Client: What is the target?

Consultant: A methyltransferase domain-containing protein from Actinomycetes, possibly just one domain of it.

Client: Here is its sequence: MDERRVTSAAELFDAIGAGYEDAFGRPPILTRAVRELLAVLPPGARVLDIGSGTGRPVAAELAAAGCRVTGLDVSPVMVELATRNVPDARFELADVRTWTSPPASWDAVCAYFPFLQMPRADTEAVLARVAEWLVPGGYLSLITVPMDAEDVPVEFLGHQVRLTSFAAPDLEARVAAAGLTVLSTHSEVFAPDQPGASPEEHLLLTARR

And the starting minibinder, 73 residues long: SKIYVSGEMLYHMMMIEFFLEELSEKTKKKYTKKISSAVSDVNDDDDSNSSDFFDILIKYLILVKNELEKEKQ

Co-folded model of the target and the binder:
């Protein structure tokens, strides 16, 4: 590859994403979550995808099934990629913590891994707003790596970051406190076949307004 | 500005450190400096967020892994 021909961050991250999938695979829980959601949605359902990333596989599969998908991401690079990858969906550069929508407007909201990159209080506030955004009988499909951690300092190459998550029972309680009915949870281990990779737990939580 | 990380990001950080330790000292120093500079830029930018940090993790996880594969061959 000619190094001088790499002209945008979006093109670089598209290539990195392909390399990531080749090396680590795609978490099988994502396919499970989308399949389960599609089984209960009406034709042409309106779906909000929080933290939509590259648009693959989630927004792409939902759009291919005929859903009206809007994805939100804070990264301009990811919005550019997703728009290219999934032309049948809409992607907005937005922080879900300040983004607004009329109430009772969405048949489903997907939130696959995005809540754990913010303080617990912010996650709780977003859950309350998601409950308002869903139609009565609408679904929340939520995936996390559960862990009982609140603002735990972690050092990475001389920099301090803050680990934040919820243990599974605590997350269920927060979803219920937001006014949603937890219908099911499913947990599985994701263990990519790479030296240095450790198994990680993936939790799928399905809730209904 | 605080950078918040999730459980999957923790695993990505651990893998980067594992790959860095497997590299030659020259290449390890090169990539450690690049990653640290990128993280510093996110910390210093008031408009930056944890999603920018996650993008850094994904980028360098793949780049460092690729460098390690080159050194093994």
């Amino acid at each position: 590859m000619d190094e001088r021909r790499v002209t945008s961050a979006a093109e670089l991250f598209d290539a990195i994403g392909a390399g990531y999938e080749d090396a680590f695979g795609r978490p099988p829980i994502l396919t499970r979550a989308v399949r389960e959601l599609l089984a209960v949605l009406p034709p042409g359902a309106r779906v909000l995808d929080i933290g939509s990333g590259t648009g693959r596989p989630v927004a792409a599969e939902l759009a291919a099934a005929g859903c009206r998908v809007t994805g939100l991401d804070v990264s301009p690079v990811m919005v550019e990629l997703a728009t290219r990858n999934v032309p049948d969906a809409r992607f907005e550069l937005a922080d879900v913590r300040t983004w607004t929508s009329p109430p009772a407007s969405w048949d489903a909201v997907c939130a696959y891994f995005p809540f754990l990159q913010m303080p617990r209080a912010d996650t709780e506030a977003v859950l309350a707003r998601v409950a308002e955004w869903l139609v009565p009988g609408g679904y929340l499909s939520l995936i996390t790596v559960p862990m009982d951690a609140e603002d735990v300092p972690v050092e990475f190459l001389g920099h301090q970051v803050r680990l934040t998550s919820f243990a599974a029972p605590d997350l269920e309680a927060r979803v219920a406190a937001a006014g949603l009915t937890v219908l099911s949870t499913h947990s599985e281990v994701f263990a990519p076949d790479q030296p240095g990779a450790s198994p990680e737990e993936h939790l799928l939580l399905t809730a209904r307004r | 500005s605080k950078i918040y990380v999730s459980g999957e990001m923790l695993y990505h950080m651990m893998m980067i450190e594992f790959f860095l330790e497997e590299l030659s000292e020259k290449t390890k120093k090169k990539y450690t400096k690049k990653i640290s500079s990128a993280v510093s830029d996110v910390n210093d930018d008031d408009d930056s967020n944890s999603s920018d940090f996650f993008d850094i993790l994904i980028k360098y996880l793949i780049l460092v892994k690729n460098e390690l594969e080159k050194e093994k061959q």

Where does it sit?

Consultant: Its short strand pairs with the target's strand around Arg162. Its three helices cover target Phe156, Leu157 and His159 and reach across to Tyr20 and Phe24. All structures and binding changes here are computed, with outcomes reflecting how a prediction model rates each variant's interface, and none is measured.

Client: I'll name edited residues on the binder and their partners on the target, comparing each round with the parent sequence, the best so far. Take Ile3→Phe + Ser6→Ile + Ser50→Gln + Asp55→Phe. Ile3 pairs with Arg162 and rests on Val161, Ser6 grazes Leu116, and Ser50 and Asp55 hydrogen-bond to Gln117 and Ser75, respectively.

Consultant: This is predicted to be strongly deleterious. No reliable pose emerges. Added bulk and lost polar groups are plausible causes, but no single edit can be blamed.

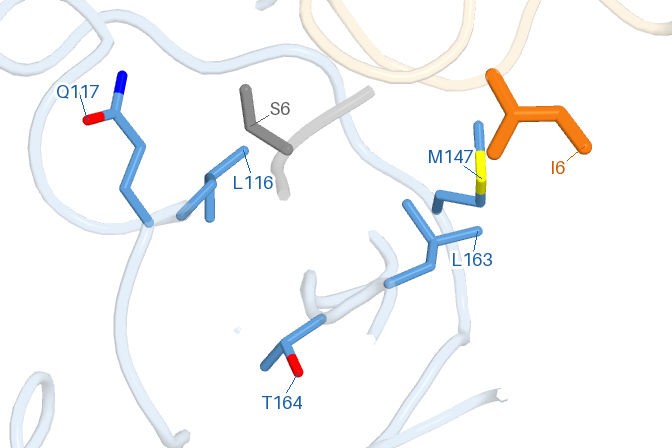
Ser6→Ile overlaid on the parent pose near target Leu116, Gln117 and Leu163, with the old side chain gray, the new one orange and target residues blue. In every panel, a dashed line is a polar contact in that particular model; the text follows the consensus of the predictions, so the two can differ.

Client: What about Asn49→Leu + Leu61→Met? Both are in the third helix, Asn49 against Val74 and Leu61 against Tyr20 and Phe24.

Consultant: The pair is predicted to be neutral, so the parent stays. Leu49 still meets Val74, and Met61 keeps Phe24 but leaves Tyr20. Both positions seem to have some latitude.

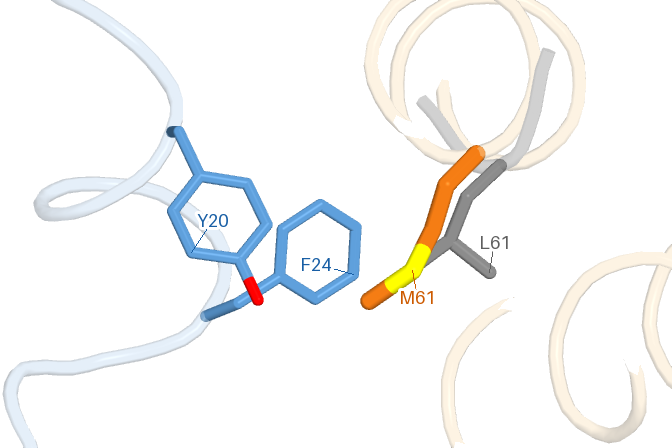
Leu61→Met beside target Tyr20 and Phe24.

Client: Next is Tyr11→Phe + Ile16→Val + Ser36→Leu + Ser51→Asn. Tyr11 contacts Ser198 and Glu200, Ile16 contacts Phe156, Ser36 hydrogen-bonds to His159, and Ser51 brushes Val74.

Consultant: The prediction is strongly deleterious. The binder shifts, with Phe11 now near target Phe24 and Gln194, and Val16 still on Phe156. Leu36 touches Leu157 and gives up the His159 bonds, which may be part of the cost.

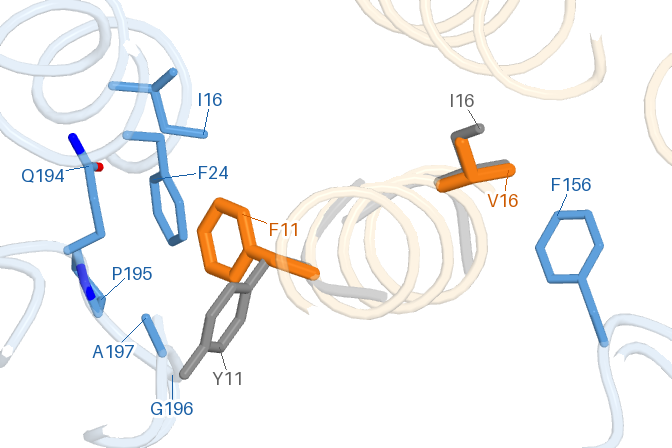
Tyr11→Phe + Ile16→Val on the new pose, with target Phe24, Phe156 and Gln194.

Client: And Ile3→Trp + Glu8→Tyr + Ser36→Thr + Leu61→Phe? Ile3 lies on Val161, Glu8 on Phe113, Ser36 at His159, and Leu61 on Tyr20 and Phe24.

Consultant: Together they are predicted to be severely deleterious. The model cannot place the binder with confidence. Every replacement is larger, so crowding is a reasonable guess.

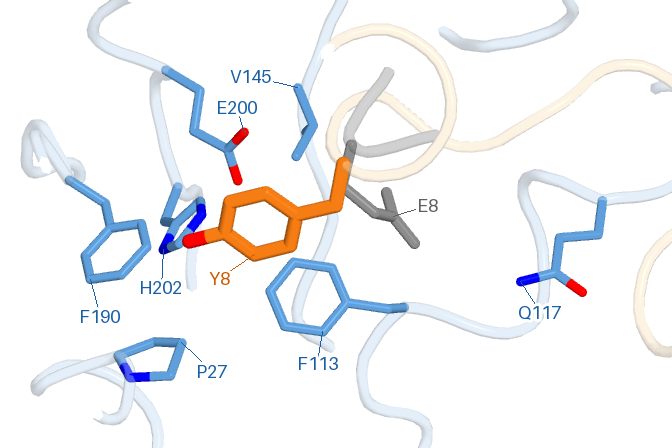
Glu8→Tyr overlaid on the parent pose near target Phe113, Gln117 and Phe190.

Client: How does Val5→Met + Tyr11→His + Met13→Trp + Phe53→Ile fare? Val5 pairs with the target strand and touches Val161 and Leu163. Tyr11 meets Glu200, while Met13 and Phe53 share Phe156 and Val161.

Consultant: It is expected to be highly deleterious, and no dependable pose results. Reshaping several side chains around target Val161 probably spoils their hydrophobic fit.

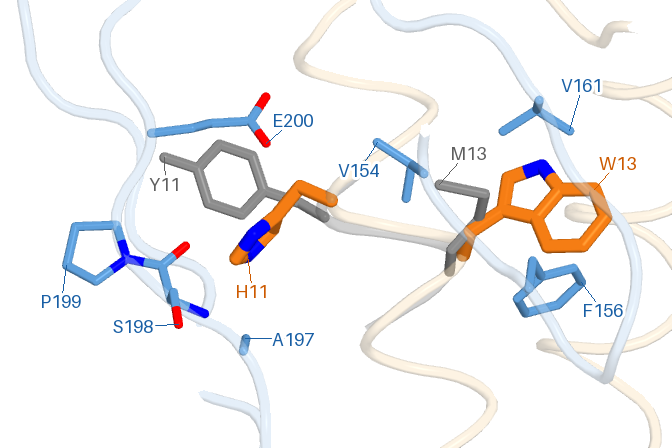
Tyr11→His + Met13→Trp overlaid on the parent pose near target Phe156, Val161 and Glu200.

Client: Consider Ile3→Gln + Ile58→Thr. Ile3 sits on Val161, and Ile58, in the third helix, on Tyr20.

Consultant: That is predicted to be deleterious. Gln3 keeps Val161 and the backbone pairing, but Thr58 has no lasting contact, and the binder shifts. Making two hydrophobic contact residues polar likely weakens the packing.

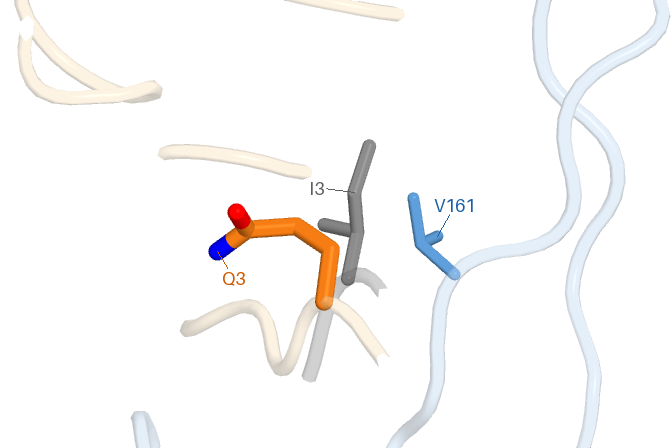
Ile3→Gln beside target Val161.

Client: What of Val5→Leu + Ser40→Val? Val5 lies against Val161 and Leu163, and Ser40 only skims His159.

Consultant: The model predicts a strongly deleterious effect and finds no convincing pose. I suspect position 5, since valine's branching suits a strand and leucine needs more room, but Ser40→Val could contribute.

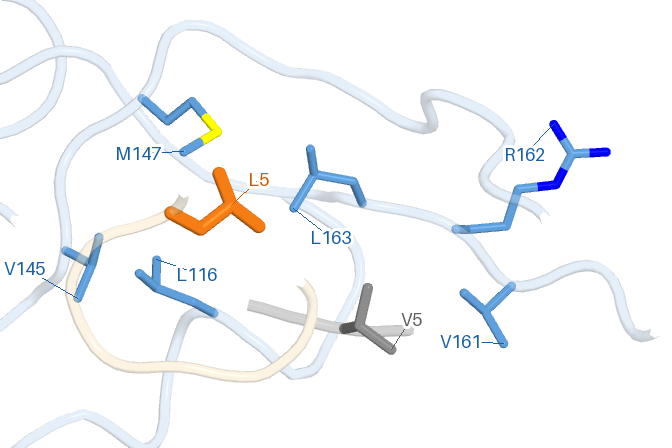
Val5→Leu overlaid on the parent pose near target Leu116, Val161 and Leu163.

Client: Then Asn43→Asp + Lys65→Asn. Asn43, in a loop, hardly reaches His159, while Lys65 leans on Ala23 and Gln194.

Consultant: These are predicted to be deleterious. The pose moves, Asp43 remains marginal, and Asn65 just grazes Ala15. Lysine's reach or charge may matter there.

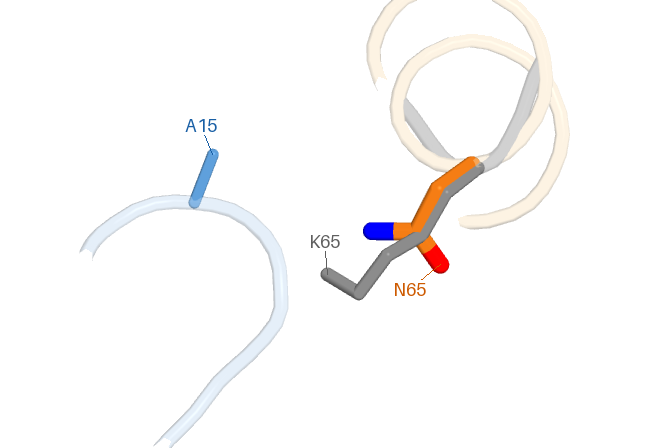
Lys65→Asn on the new pose, near target Ala15.

Client: And Lys2→Asp + Lys65→Leu? Lys2 forms a salt bridge with Asp151 but sits near the like-charged Arg162. Lys65 has Ala23 and Gln194.

Consultant: The predicted effect is strongly deleterious. Asp2 does bridge to Arg162, but the Asp151 bridge goes, Leu65 holds no contact, and the binder shifts. An attractive new charge pair need not improve the whole interface.

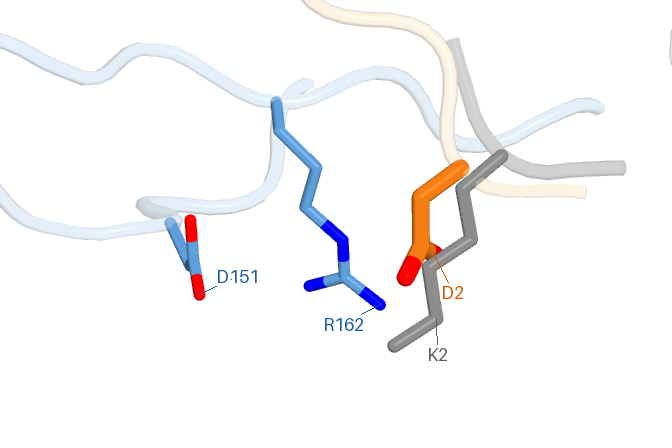
Lys2→Asp with target Asp151 and Arg162.

Client: Now Val5→Ala + Leu10→Arg + Ser36→Ala + Leu61→Glu. Val5 touches Leu163, Leu10 is loosely near Met147 and Val154, Ser36 bonds to His159, and Leu61 meets Tyr20 and Phe24.

Consultant: This set is predicted to be severely deleterious, leaving no trustworthy pose. It trims strand packing, removes a hydroxyl and puts charges beside hydrophobic surfaces, any of which might hurt.

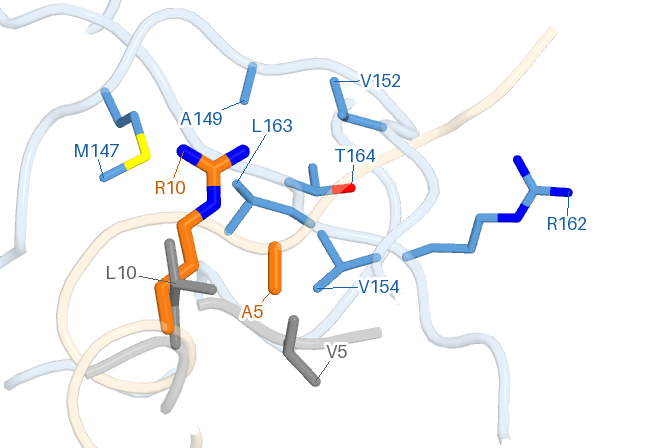
Val5→Ala + Leu10→Arg overlaid on the parent pose near target Met147, Val154 and Leu163.

Client: What about Tyr4→Glu + Glu17→Tyr? Tyr4 spreads over Gln117, Met118, Pro119 and Arg162, and Glu17 lies against Phe156.

Consultant: Strongly deleterious is the prediction, with the binder's placement uncertain. Glutamate probably cannot replace the ring's broad contact, though tyrosine might also crowd position 17.

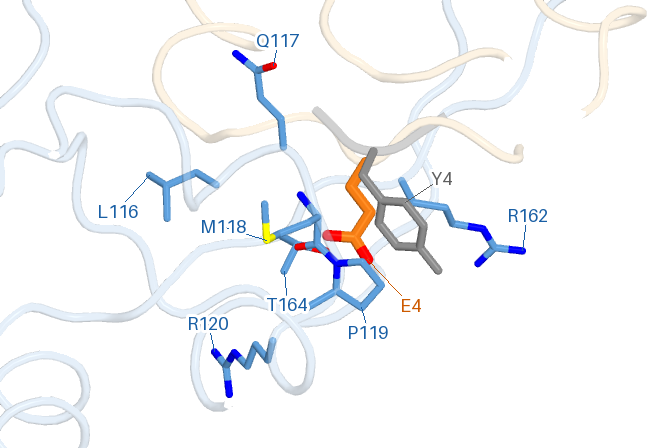
Tyr4→Glu overlaid on the parent pose near target Gln117, Pro119 and Arg162.

Client: Take Phe18→Ser + Ile58→Val. Phe18, in the first helix, rests on Pro195 and Gly196, and Ile58 on Tyr20.

Consultant: This is predicted to be beneficial, and it becomes the parent sequence. Ser18 scarcely meets that loop, while Val58 keeps Tyr20, which the similarly sized but polar threonine did not. Binder Met9 gains target Leu116, and binder Tyr11 gains Val145 and Met147. Less bulk may let the first helix settle closer, though neither edit is tested alone.

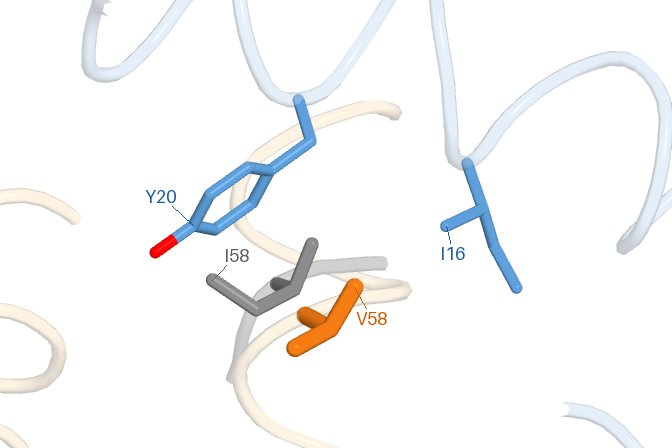
Ile58→Val with target Ile16 and Tyr20.

Client: Next, Met14→Arg + Glu22→Gln + Thr27→Ser + Phe54→Arg. Met14 brushes Ser198, Glu22 brushes Pro195, and Thr27 has no stable partner. Phe54 contacts Leu116, and its backbone bonds to Gln117.

Consultant: The combination is predicted to be beneficial, so these edits join the parent sequence. Arg14 lies along Phe190 and Pro192, and Arg54 forms a salt bridge with Asp73, while Gln22 and Ser27 stay off the target. The pose shifts, giving binder Val5 and Gly7 backbone bonds to target Gln117 and Phe113. The arginines are the likeliest contributors, since their long chains can both pack and deliver charge.

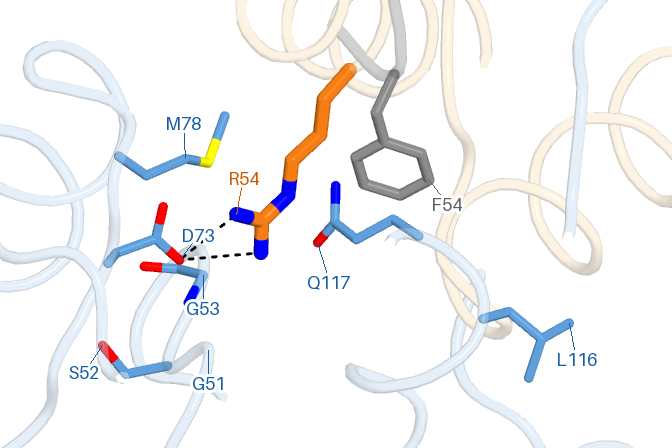
Phe54→Arg with target Asp73, Leu116 and Gln117.

Client: How about Glu17→Asp + Arg54→Ile? Glu17 now touches Phe156 and hydrogen-bonds to Gln194, and Arg54 bridges to Asp73.

Consultant: They are predicted to be strongly deleterious. The shorter Asp17 loses Gln194 and only skims Phe156, Ile54 finds no partner, and the pose moves. This suggests that at least one of those polar links matters.

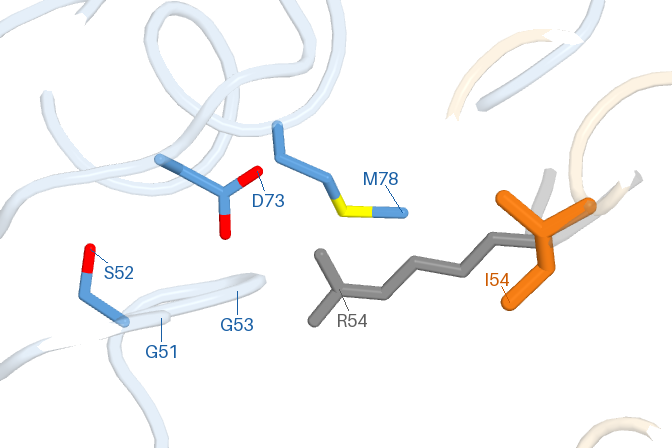
Arg54→Ile near target Gly53, Asp73 and Met78.

Client: And Asn43→Leu + Leu61→Gly? Asn43 is currently off the target, and Leu61 lies on Phe24.

Consultant: The predicted result is neutral, and the parent is kept. Leu43 reaches His159, while Gly61 nearly loses Phe24, which binder His12 picks up. Either Leu61 contributes little or the gains offset its loss.

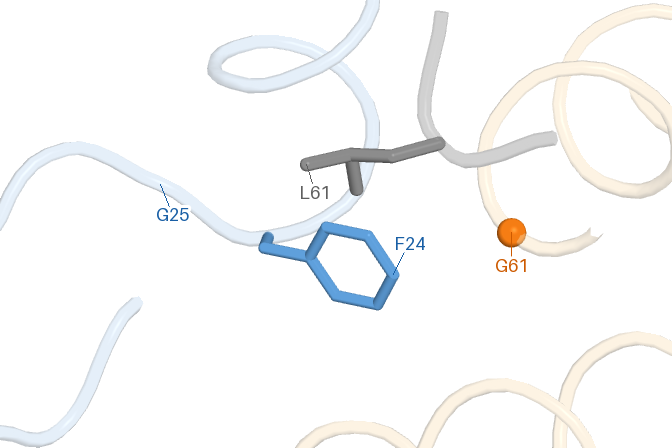
Leu61→Gly near target Phe24 and Gly25.

Client: Which design comes out best overall?

Consultant: The one carrying Met14→Arg + Phe18→Ser + Glu22→Gln + Thr27→Ser + Phe54→Arg + Ile58→Val. Its interface is confidently predicted and rates above the starting one: SKIYVSGEMLYHMRMIESFLEQLSEKSKKKYTKKISSAVSDVNDDDDSNSSDFRDILVKYLILVKNELEKEKQ

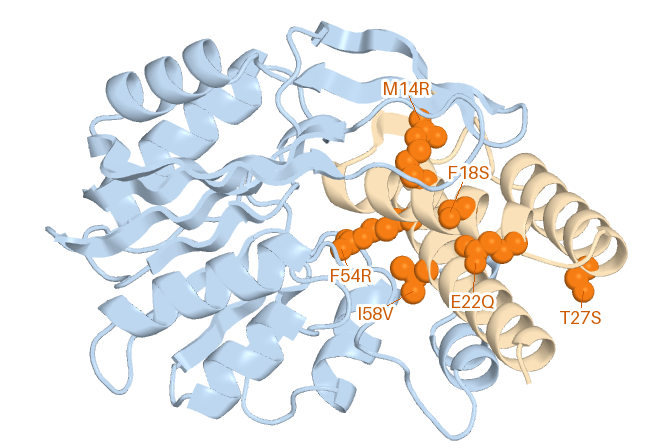
The final complex, with the target pale blue, the binder pale orange and side chains that differ from the start as orange spheres.

Client: So what does this target want from a binder?

Consultant: The edits came in groups, so advice on single positions is inference. The predictions favor a binder strand paired with target Arg162, carrying branched hydrophobic Ile3 and Val5 and aromatic Tyr4. They favor hydrophobic cover of target Phe156 by binder Met13, Ile16, Ile35, Phe53 and Leu57, with a small hydrophobic residue at 58 and a small side chain at 18.

Around that core, they favor binder Tyr11 against target Arg26 and Phe190, Arg14 along Phe190, Glu17 reaching Gln194, Ser36 bonding to His159, and Arg54 paired with Asp73. Binder positions 43, 49 and 61 look more forgiving. Avoid resizing Val5, putting large rings at position 3, or making the hydrophobic contacts at 3 and 58 polar. Be wary of replacing Ser36 or Lys65, since every variant that did so is predicted to bind less well.